The target is the CRISPR system Cms protein Csm2 from Fervidobacterium thailandense.

Target sequence: MVEKLDKIEKEVETVLNIGNCDPDGSGMIQVADKYASKTARNVTTTQIRKVFNQISKLAPGNSNCKYSLNMILVNFIYNSKRHSYPPGFTNFIVSLIKRTVESGKDEVRRFKDFFEAYLAYHKYHRGK

Starting minibinder sequence: NSADENKTPEEHEAEIERLYAEGTPSEREMIEFVRRNYGKLPKRDQAELLREVLRLLRLVDAQ

This is the structural model for those sequences.
């Protein structure tokens, strides 16, 4: 239980490149592939595209990013509840967004990049 | 689910008000955000959303 939360925290740090821990992005890609595989059956392409549309509008460094990230967070939680997303995925995404809200433009950029990778791998895993 | 089915909209509103009164400043901001942006939902659904938002935020903060 504690180990599971520690793992999510490390994944979040990897995705956001905290302390320059993932400068080439290979860890971020690995995390994206992992969660895309786990959610290929439970999260539809339509649901992901709705979240993607909100994320694609984030402009790193814009004063509206905190507001926009909070909107994405609440909307995600709403849909996670409605569609019964896997709890591990939900906890990861909530942790990721919350850490991004507390961070700067570089972390917002990594958040956007992560979701691009997640979407690509999700499409791949749905097609298998 | 059965407990929420038995509550009136007024009881759900009272729950939301209690969450606000007992909340941290950060939680109060989130409750205001939900009221502003999800106010069209039935009060039952607003209360369910807020309970889940606060639960997850507290879970993440506990690590």
């Amino acid at each position: 239980m504690v180990e599971k939360l520690d793992k999510i925290e490390k994944e979040v740090e990897t995705v956001l490149n905290i302390g320059n821990c993932d400068p080439d992005g290979s860890g971020m890609i690995q995390v994206a592939d992992k969660y895309a595989s786990k959610t290929a059956r439970n999260v539809t392409t339509t649901q992901i595209r709705k979240v993607f549309n909100q994320i694609s509008k984030l402009a790193p460094g814009n004063s509206n990013c905190k507001y926009s990230l909070n909107m994405i967070l609440v909307n995600f939680i709403y849909n996670s509840k409605r569609h019964s997303y896997p709890p591990g995925f939900t906890n990861f995404i909530v942790s990721l967004i919350k850490r991004t809200v507390e961070s700067g433009k570089d972390e917002v950029r990594r958040f956007k990049d992560f979701f691009e990778a997640y979407l690509a791998y999700h499409k791949y895993h749905r097609g298998k | 689910n059965s407990a929420d089915e038995n509550k009136t909209p007024e009881e759900h509103e009272a729950e939301i008000e209690r969450l606000y009164a007992e909340g941290t400043p950060s939680e109060r901001e989130m409750i205001e955000f939900v009221r502003r942006n999800y106010g069209k939902l039935p009060k039952r659904d607003q209360a369910e959303l807020l309970r889940e938002v606060l639960r997850l935020l507290r879970l993440v903060d506990a690590q």

All structures and outcomes described here come from computational prediction and evaluation of the interface, and none is measured.

## Variant 1: L49M and L59P

With L49M and L59P, predicted binding is much weaker than for the starting design, which remains the reference. Binder Leu49 originally rests against target Val74 and Tyr78, while Leu59 only grazes target Asn91. The variant cannot be placed reliably on the target. Proline may disrupt the binder's helix 4, which carries both positions, but the two effects cannot be separated.

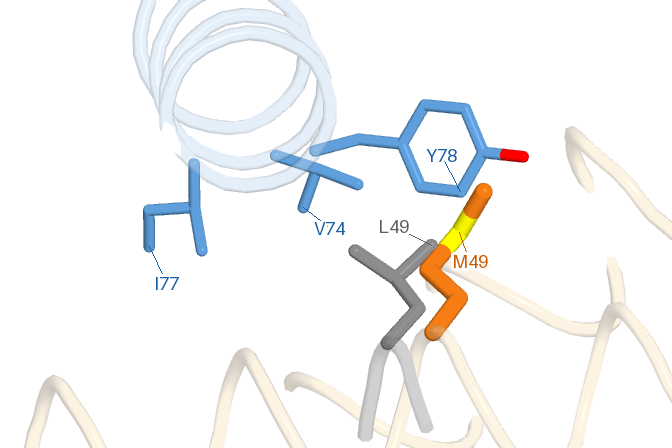
L49M near target Val74, Ile77 and Tyr78, with the old side chain in gray, the new one in orange and target residues in blue. The close-ups each come from a single predicted structure, whose polar contacts are dashed; the text counts only contacts that most of the models share.

## Variant 2: L41M and V53I

L41M and V53I make the modelled interaction much stronger, and this variant becomes the reference. In a binder loop, Met41 packs against target Tyr78, which leucine scarcely reached. On helix 4, Ile53 keeps valine's contact with target Ile77 and adds Val74. Binder Glu29 also gains a salt bridge to target Lys66, while Leu49 leaves Val74. Both new side chains plausibly cover more nonpolar surface, though neither can be credited alone.

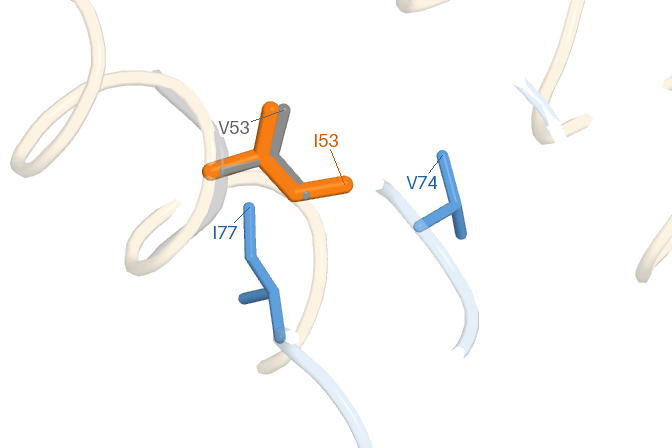
V53I beside target Val74 and Ile77.

## Variant 3: V34I and N37A

Together, V34I and N37A are predicted to destabilize the complex greatly, and no dependable binding position emerges. On helix 3 of the reference, Val34 touches target Val74, and Asn37 hydrogen-bonds to target Tyr67 and lies against Met71. Alanine cannot make that hydrogen bond, a possible cause, although isoleucine may also fit poorly.

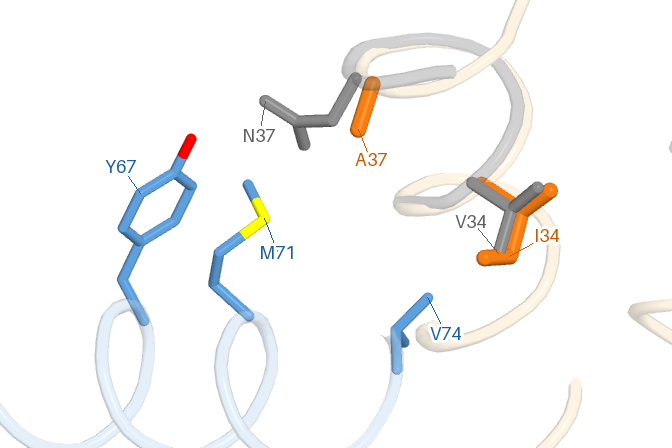
N37A and V34I with target Tyr67, Met71 and Val74.

## Variant 4: I53T

I53T comes out behind in the prediction. Binder Thr53 still meets target Ile77 but loses Val74, which binder Leu49 now touches. Threonine is smaller than isoleucine and brings a hydroxyl to a hydrocarbon surface, so the result suggests that this position needs nonpolar bulk.

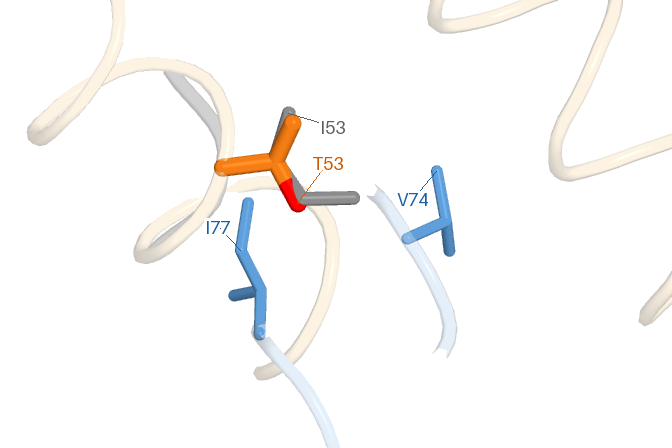
I53T next to target Val74 and Ile77.

## Variant 5: E48Q and E52D

The E48Q and E52D variant is inferior by the score. In the reference, both helix 4 glutamates lie against target Lys81, and Glu52 also packs on target Ile77. Gln48 nearly loses Lys81, while the shorter Asp52 forms a salt bridge with it but gives up Ile77. The bridge from binder Glu29 to target Lys66 also disappears. The new charge pair apparently does not repay these losses.

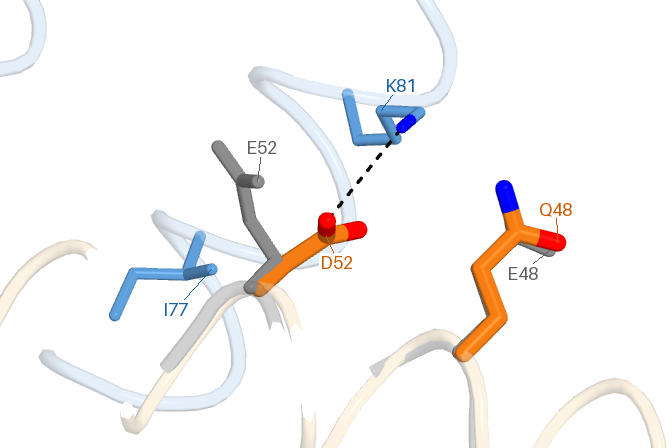
E52D and E48Q with target Ile77 and Lys81.

## Variant 6: E52I

E52I leaves predicted binding far weaker, with no trustworthy placement of the binder. Glutamate can lay its methylene groups against target Ile77 while keeping a negative charge near target Lys81. Isoleucine is uncharged and branches close to the backbone, and either difference could be responsible.

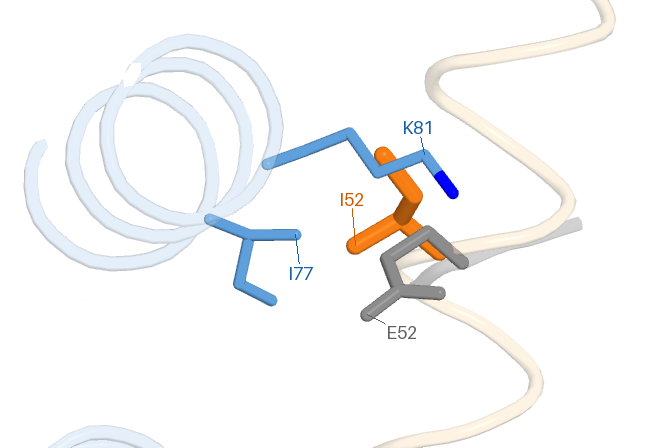
E52I, overlaid on the earlier design's pose, with target Ile77 and Lys81.

## Variant 7: F33L and E48L

F33L with E48L leaves the modelled interaction about the same, and the reference is retained. On helix 3, Phe33 spans target Tyr67, Asn70, Met71 and Val74, whereas Leu33 reaches only Asn70 and Met71. Binder Leu48 lacks glutamate's contact with target Lys81, and binder Gln63 leaves target Leu5. The contacts do not explain why these losses cost so little.

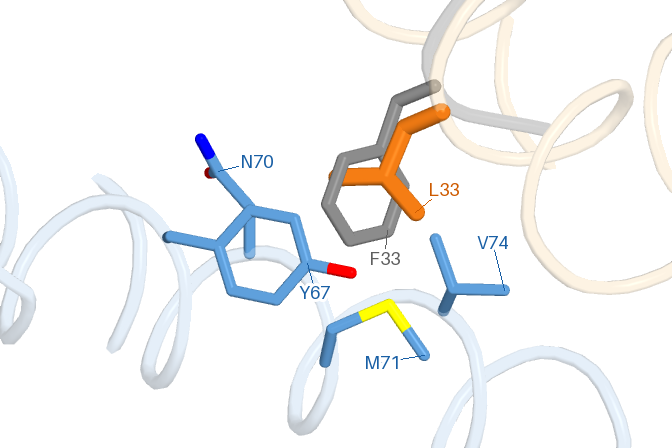
F33L against target Tyr67, Asn70, Met71 and Val74.

## Variant 8: L49M and L56M

Combining L49M and L56M puts the design far behind in the prediction. Binder Met49 loses target Tyr78 and only brushes Val74. Further along helix 4, Met56 keeps target Ile77 and Thr90 but loses Val94. The binder's Met41 also parts from Tyr78, and its Glu29 from target Lys66. Branched leucine may fill these sites better than flexible methionine, although the individual costs are unknown.

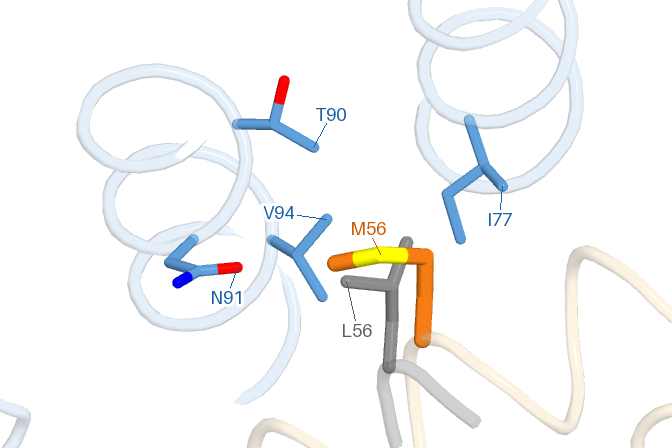
L56M among target Ile77, Thr90, Asn91 and Val94.

## Variant 9: Y38F and L56K

With Y38F and L56K, the modelled interaction gets much weaker. Binder loop residue 38 keeps target Val74 and trades its hydrogen bond to Asn75 for packing on Met71. Binder Lys56 retains target Ile77 and Thr90 but loses Val94, and it brings a charge to a largely nonpolar patch. Target Val74 also loses binder Val34 and gains Leu49. This variant alone cannot assign the loss to either mutation.

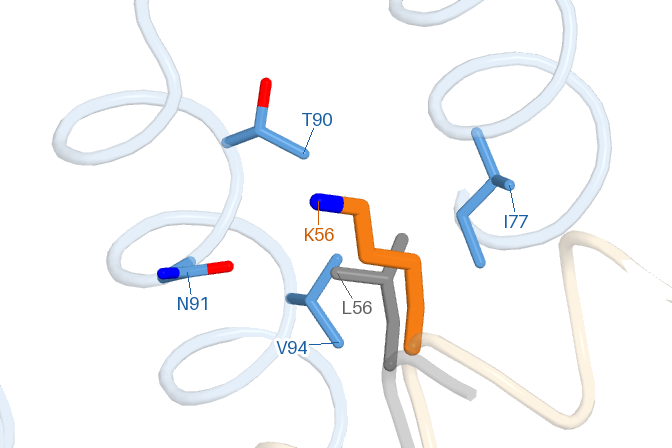
L56K among target Ile77, Thr90, Asn91 and Val94.

## Variant 10: Y38F

Y38F alone is predicted to stabilize the complex and is carried into the new reference. Binder Phe38 again packs on target Met71 and Val74, with no hydrogen bond to Asn75. Binder Leu49 gains Val74, while Val60 loses target Ser95. Nonpolar packing seems to be worth more here than the tyrosine hydroxyl. The result also points to L56K as the source of the previous variant's loss.

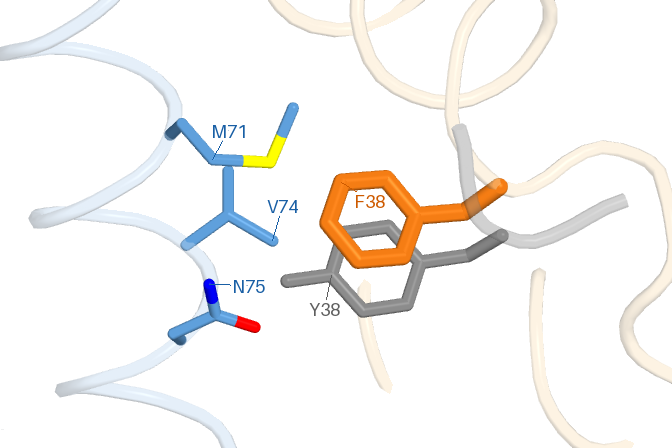
Y38F with target Met71, Val74 and Asn75.

## Variant 11: V34F and P42S

The V34F and P42S variant is superior by the score and becomes the reference. Binder Phe34 contacts target Val74, as valine did, while loop position 42 makes no lasting contact before or after. Binder Phe33 and Leu49 leave Val74, Leu49 gains target Ile77, and Val60 regains target Ser95. The larger ring may cover Val74 more fully, but serine could also help by relaxing the loop.

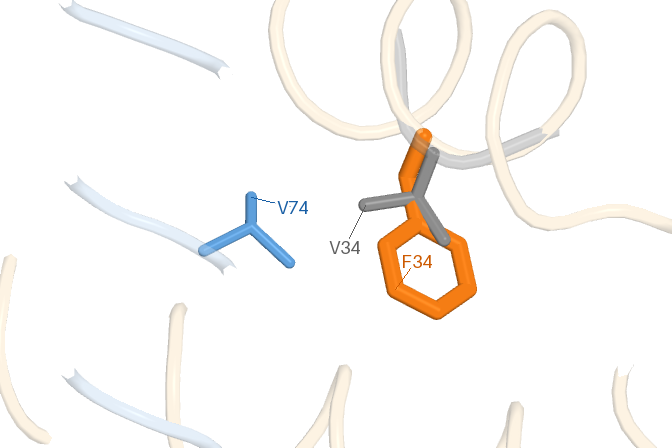
V34F against target Val74.

## Variant 12: F33N and F34M

F33N and F34M weaken predicted binding sharply. Binder Asn33 keeps only target Met71, losing Tyr67 and Asn70, while Met34 still meets target Val74. New contacts from binder Phe38, Met41 and Glu48 to target Asn75, Tyr78 and Lys81, respectively, do not compensate. A small amide probably covers this surface poorly, though removing the ring at position 34 may contribute.

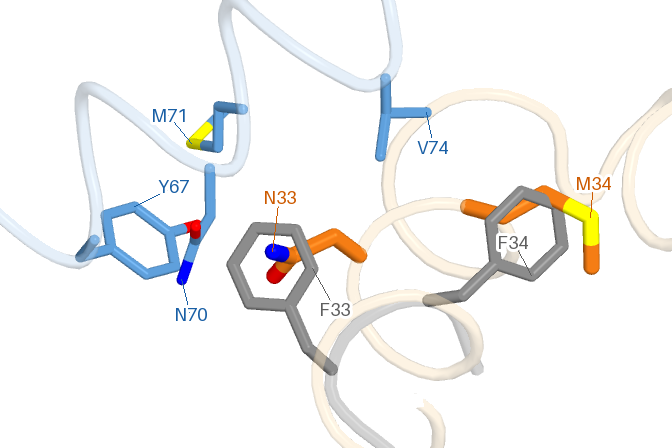
F33N and F34M with target Tyr67, Asn70, Met71 and Val74.

## Variant 13: L49A and L59K

L49A plus L59K is predicted to destabilize the complex severely, leaving the binder's position uncertain. In the reference, Leu49 packs against target Ile77 and Tyr78, whereas Leu59 only skims target Met1, Leu5 and Asn91. Truncation to alanine seems the likelier cause because it removes more substantial packing, but an effect of the lysine is not excluded.

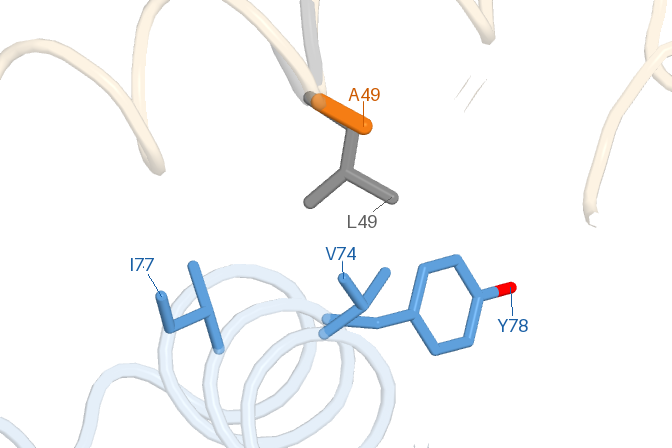
L49A, overlaid on the earlier design's pose, with target Val74, Ile77 and Tyr78.

## Variant 14: E52A and L59F

The design with E52A and L59F comes out behind in the prediction and sits differently on the target. Binder Ala52 touches target Val74 instead of Ile77 and Lys81, and Phe59 makes no stable contact. The shift is consistent with Glu52 helping to position helix 4, although the new ring may play a part.

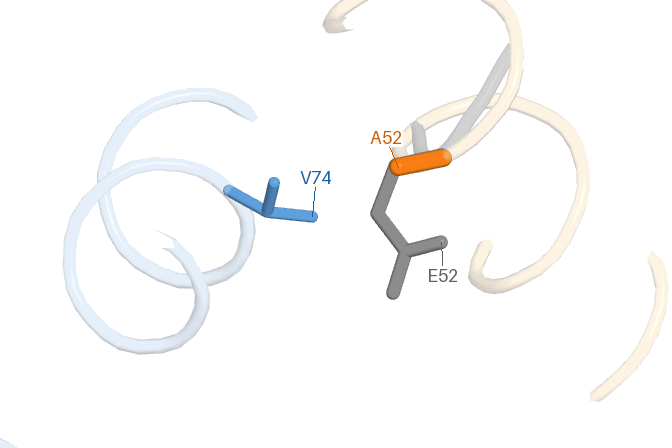
E52A near target Val74, with the old binder overlaid on the new pose.

## Variant 15: I53V and L59N

Under I53V and L59N, the modelled interaction gets weaker. Binder Val53 retains target Val74 and Ile77, and Asn59 remains marginal, near target Leu5 and Asn91. Binder Leu49 gains Val74, while Glu52 loses target Lys81. Valine may fill the site less completely, in line with variants 2 and 4, but asparagine's lower helix propensity could also matter.

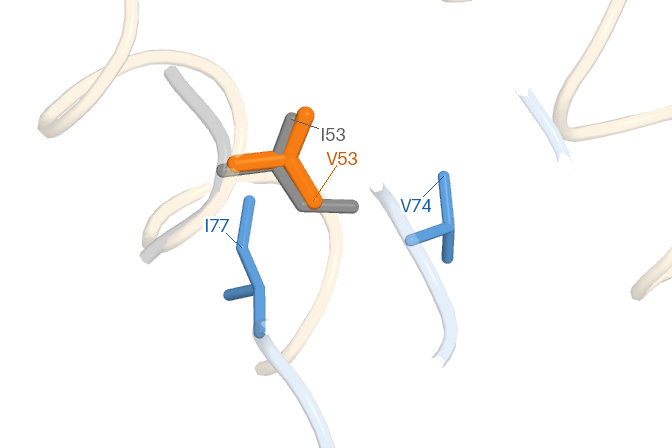
I53V beside target Val74 and Ile77.

## Variant 16: I53L and L56Q

I53L with L56Q is inferior by the score. Binder Leu53 keeps target Ile77 but swaps Val74 for Leu73, and Leu49 picks up Val74. Binder Gln56 preserves contact with target Ile77, Thr90 and Val94, though now with a polar side chain. Altered branching at 53, polarity at 56, or both could account for the decline.

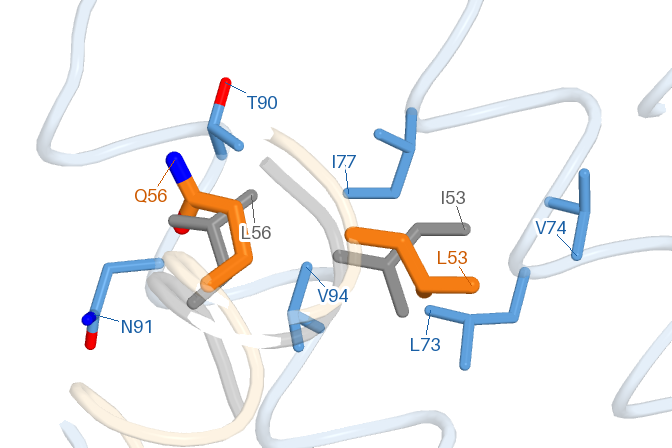
L56Q and I53L with target Leu73, Val74, Ile77, Thr90, Asn91 and Val94.

## Variant 17: F33Y

Predicted binding is much weaker with F33Y. Binder Tyr33 keeps the packing on target Tyr67, Asn70 and Met71 and adds hydrogen bonds to the backbone of Tyr67 and Met71, so the contacts alone do not explain the result. One possibility is that burying the hydroxyl costs more than those bonds return.

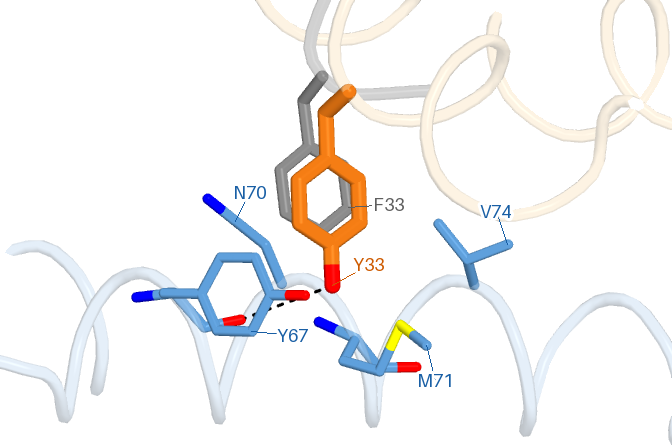
F33Y against target Tyr67, Asn70, Met71 and Val74.

## Variant 18: F33V

F33V falls far behind in the prediction. Binder Val33 still touches target Tyr67, Asn70 and Met71, but its neighbors rearrange. The binder's Phe34, Phe38 and Leu49 lose target Val74, Met71 and Ile77, respectively, while its Met30 gains Leu73 and Val74 and its Glu48 gains Lys81. Given the tolerance of leucine in variant 7, valine may be too short or too closely branched to maintain the fit.

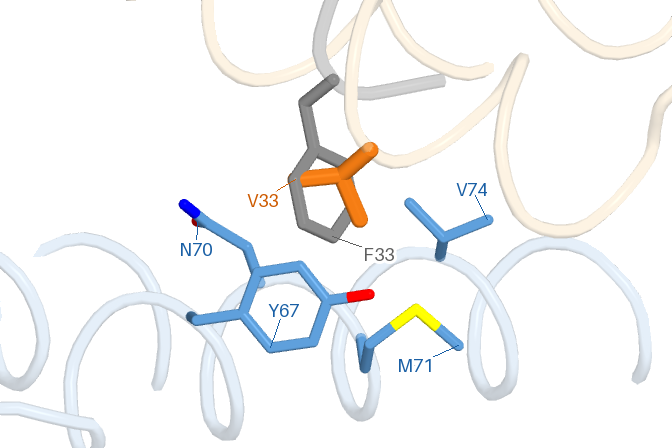
F33V against target Tyr67, Asn70, Met71 and Val74.

## Final design and target preferences

The best design is variant 11, which carries V34F, Y38F, L41M, P42S and V53I. Its interface is modelled with confidence, and its predicted binding is much stronger than that of the starting design.

Final sequence: NSADENKTPEEHEAEIERLYAEGTPSEREMIEFFRRNFGKMSKRDQAELLREILRLLRLVDAQ

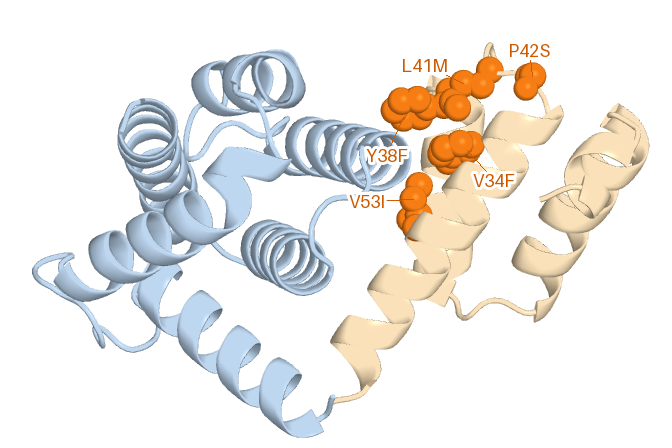
The whole final complex, with the target in pale blue, the binder in pale orange and the side chains that differ from the start as orange spheres.

The predictions favor nonpolar coverage of the target helix running from Tyr67 to Tyr78, extending to Thr90 and Val94. On binder helix 3 and the following loop, they favor phenylalanine at 33 against target Tyr67, Asn70 and Met71, and at 38 against Met71 and Val74. Leucine appears tolerable at 33. Phe34, over Val74, is supported only together with Ser42, and Met41 only together with Ile53.

On binder helix 4, the preferred side chains are leucine at 49 for target Ile77 and Tyr78, isoleucine at 53 for Val74 and Ile77, and leucine at 56 for Ile77, Thr90 and Val94. Glutamate suits position 52, where it reaches both Ile77 and Lys81. The final model also retains binder Asn37's hydrogen bond to target Tyr67, Val60's packing on Val94 and Ser95, and Asp61's salt bridge to Lys98, although none is tested in isolation.

The predictions disfavor hydroxyl groups at binder positions 33, 38 and 53, valine at 33, isoleucine at 52 and lysine at 56. Paired mutations also argue, less directly, against replacing Leu49, shortening Glu52 or placing proline in helix 4. On this target, well-fitted nonpolar side chains tend to fare better in the models than added hydrogen bonds or salt bridges.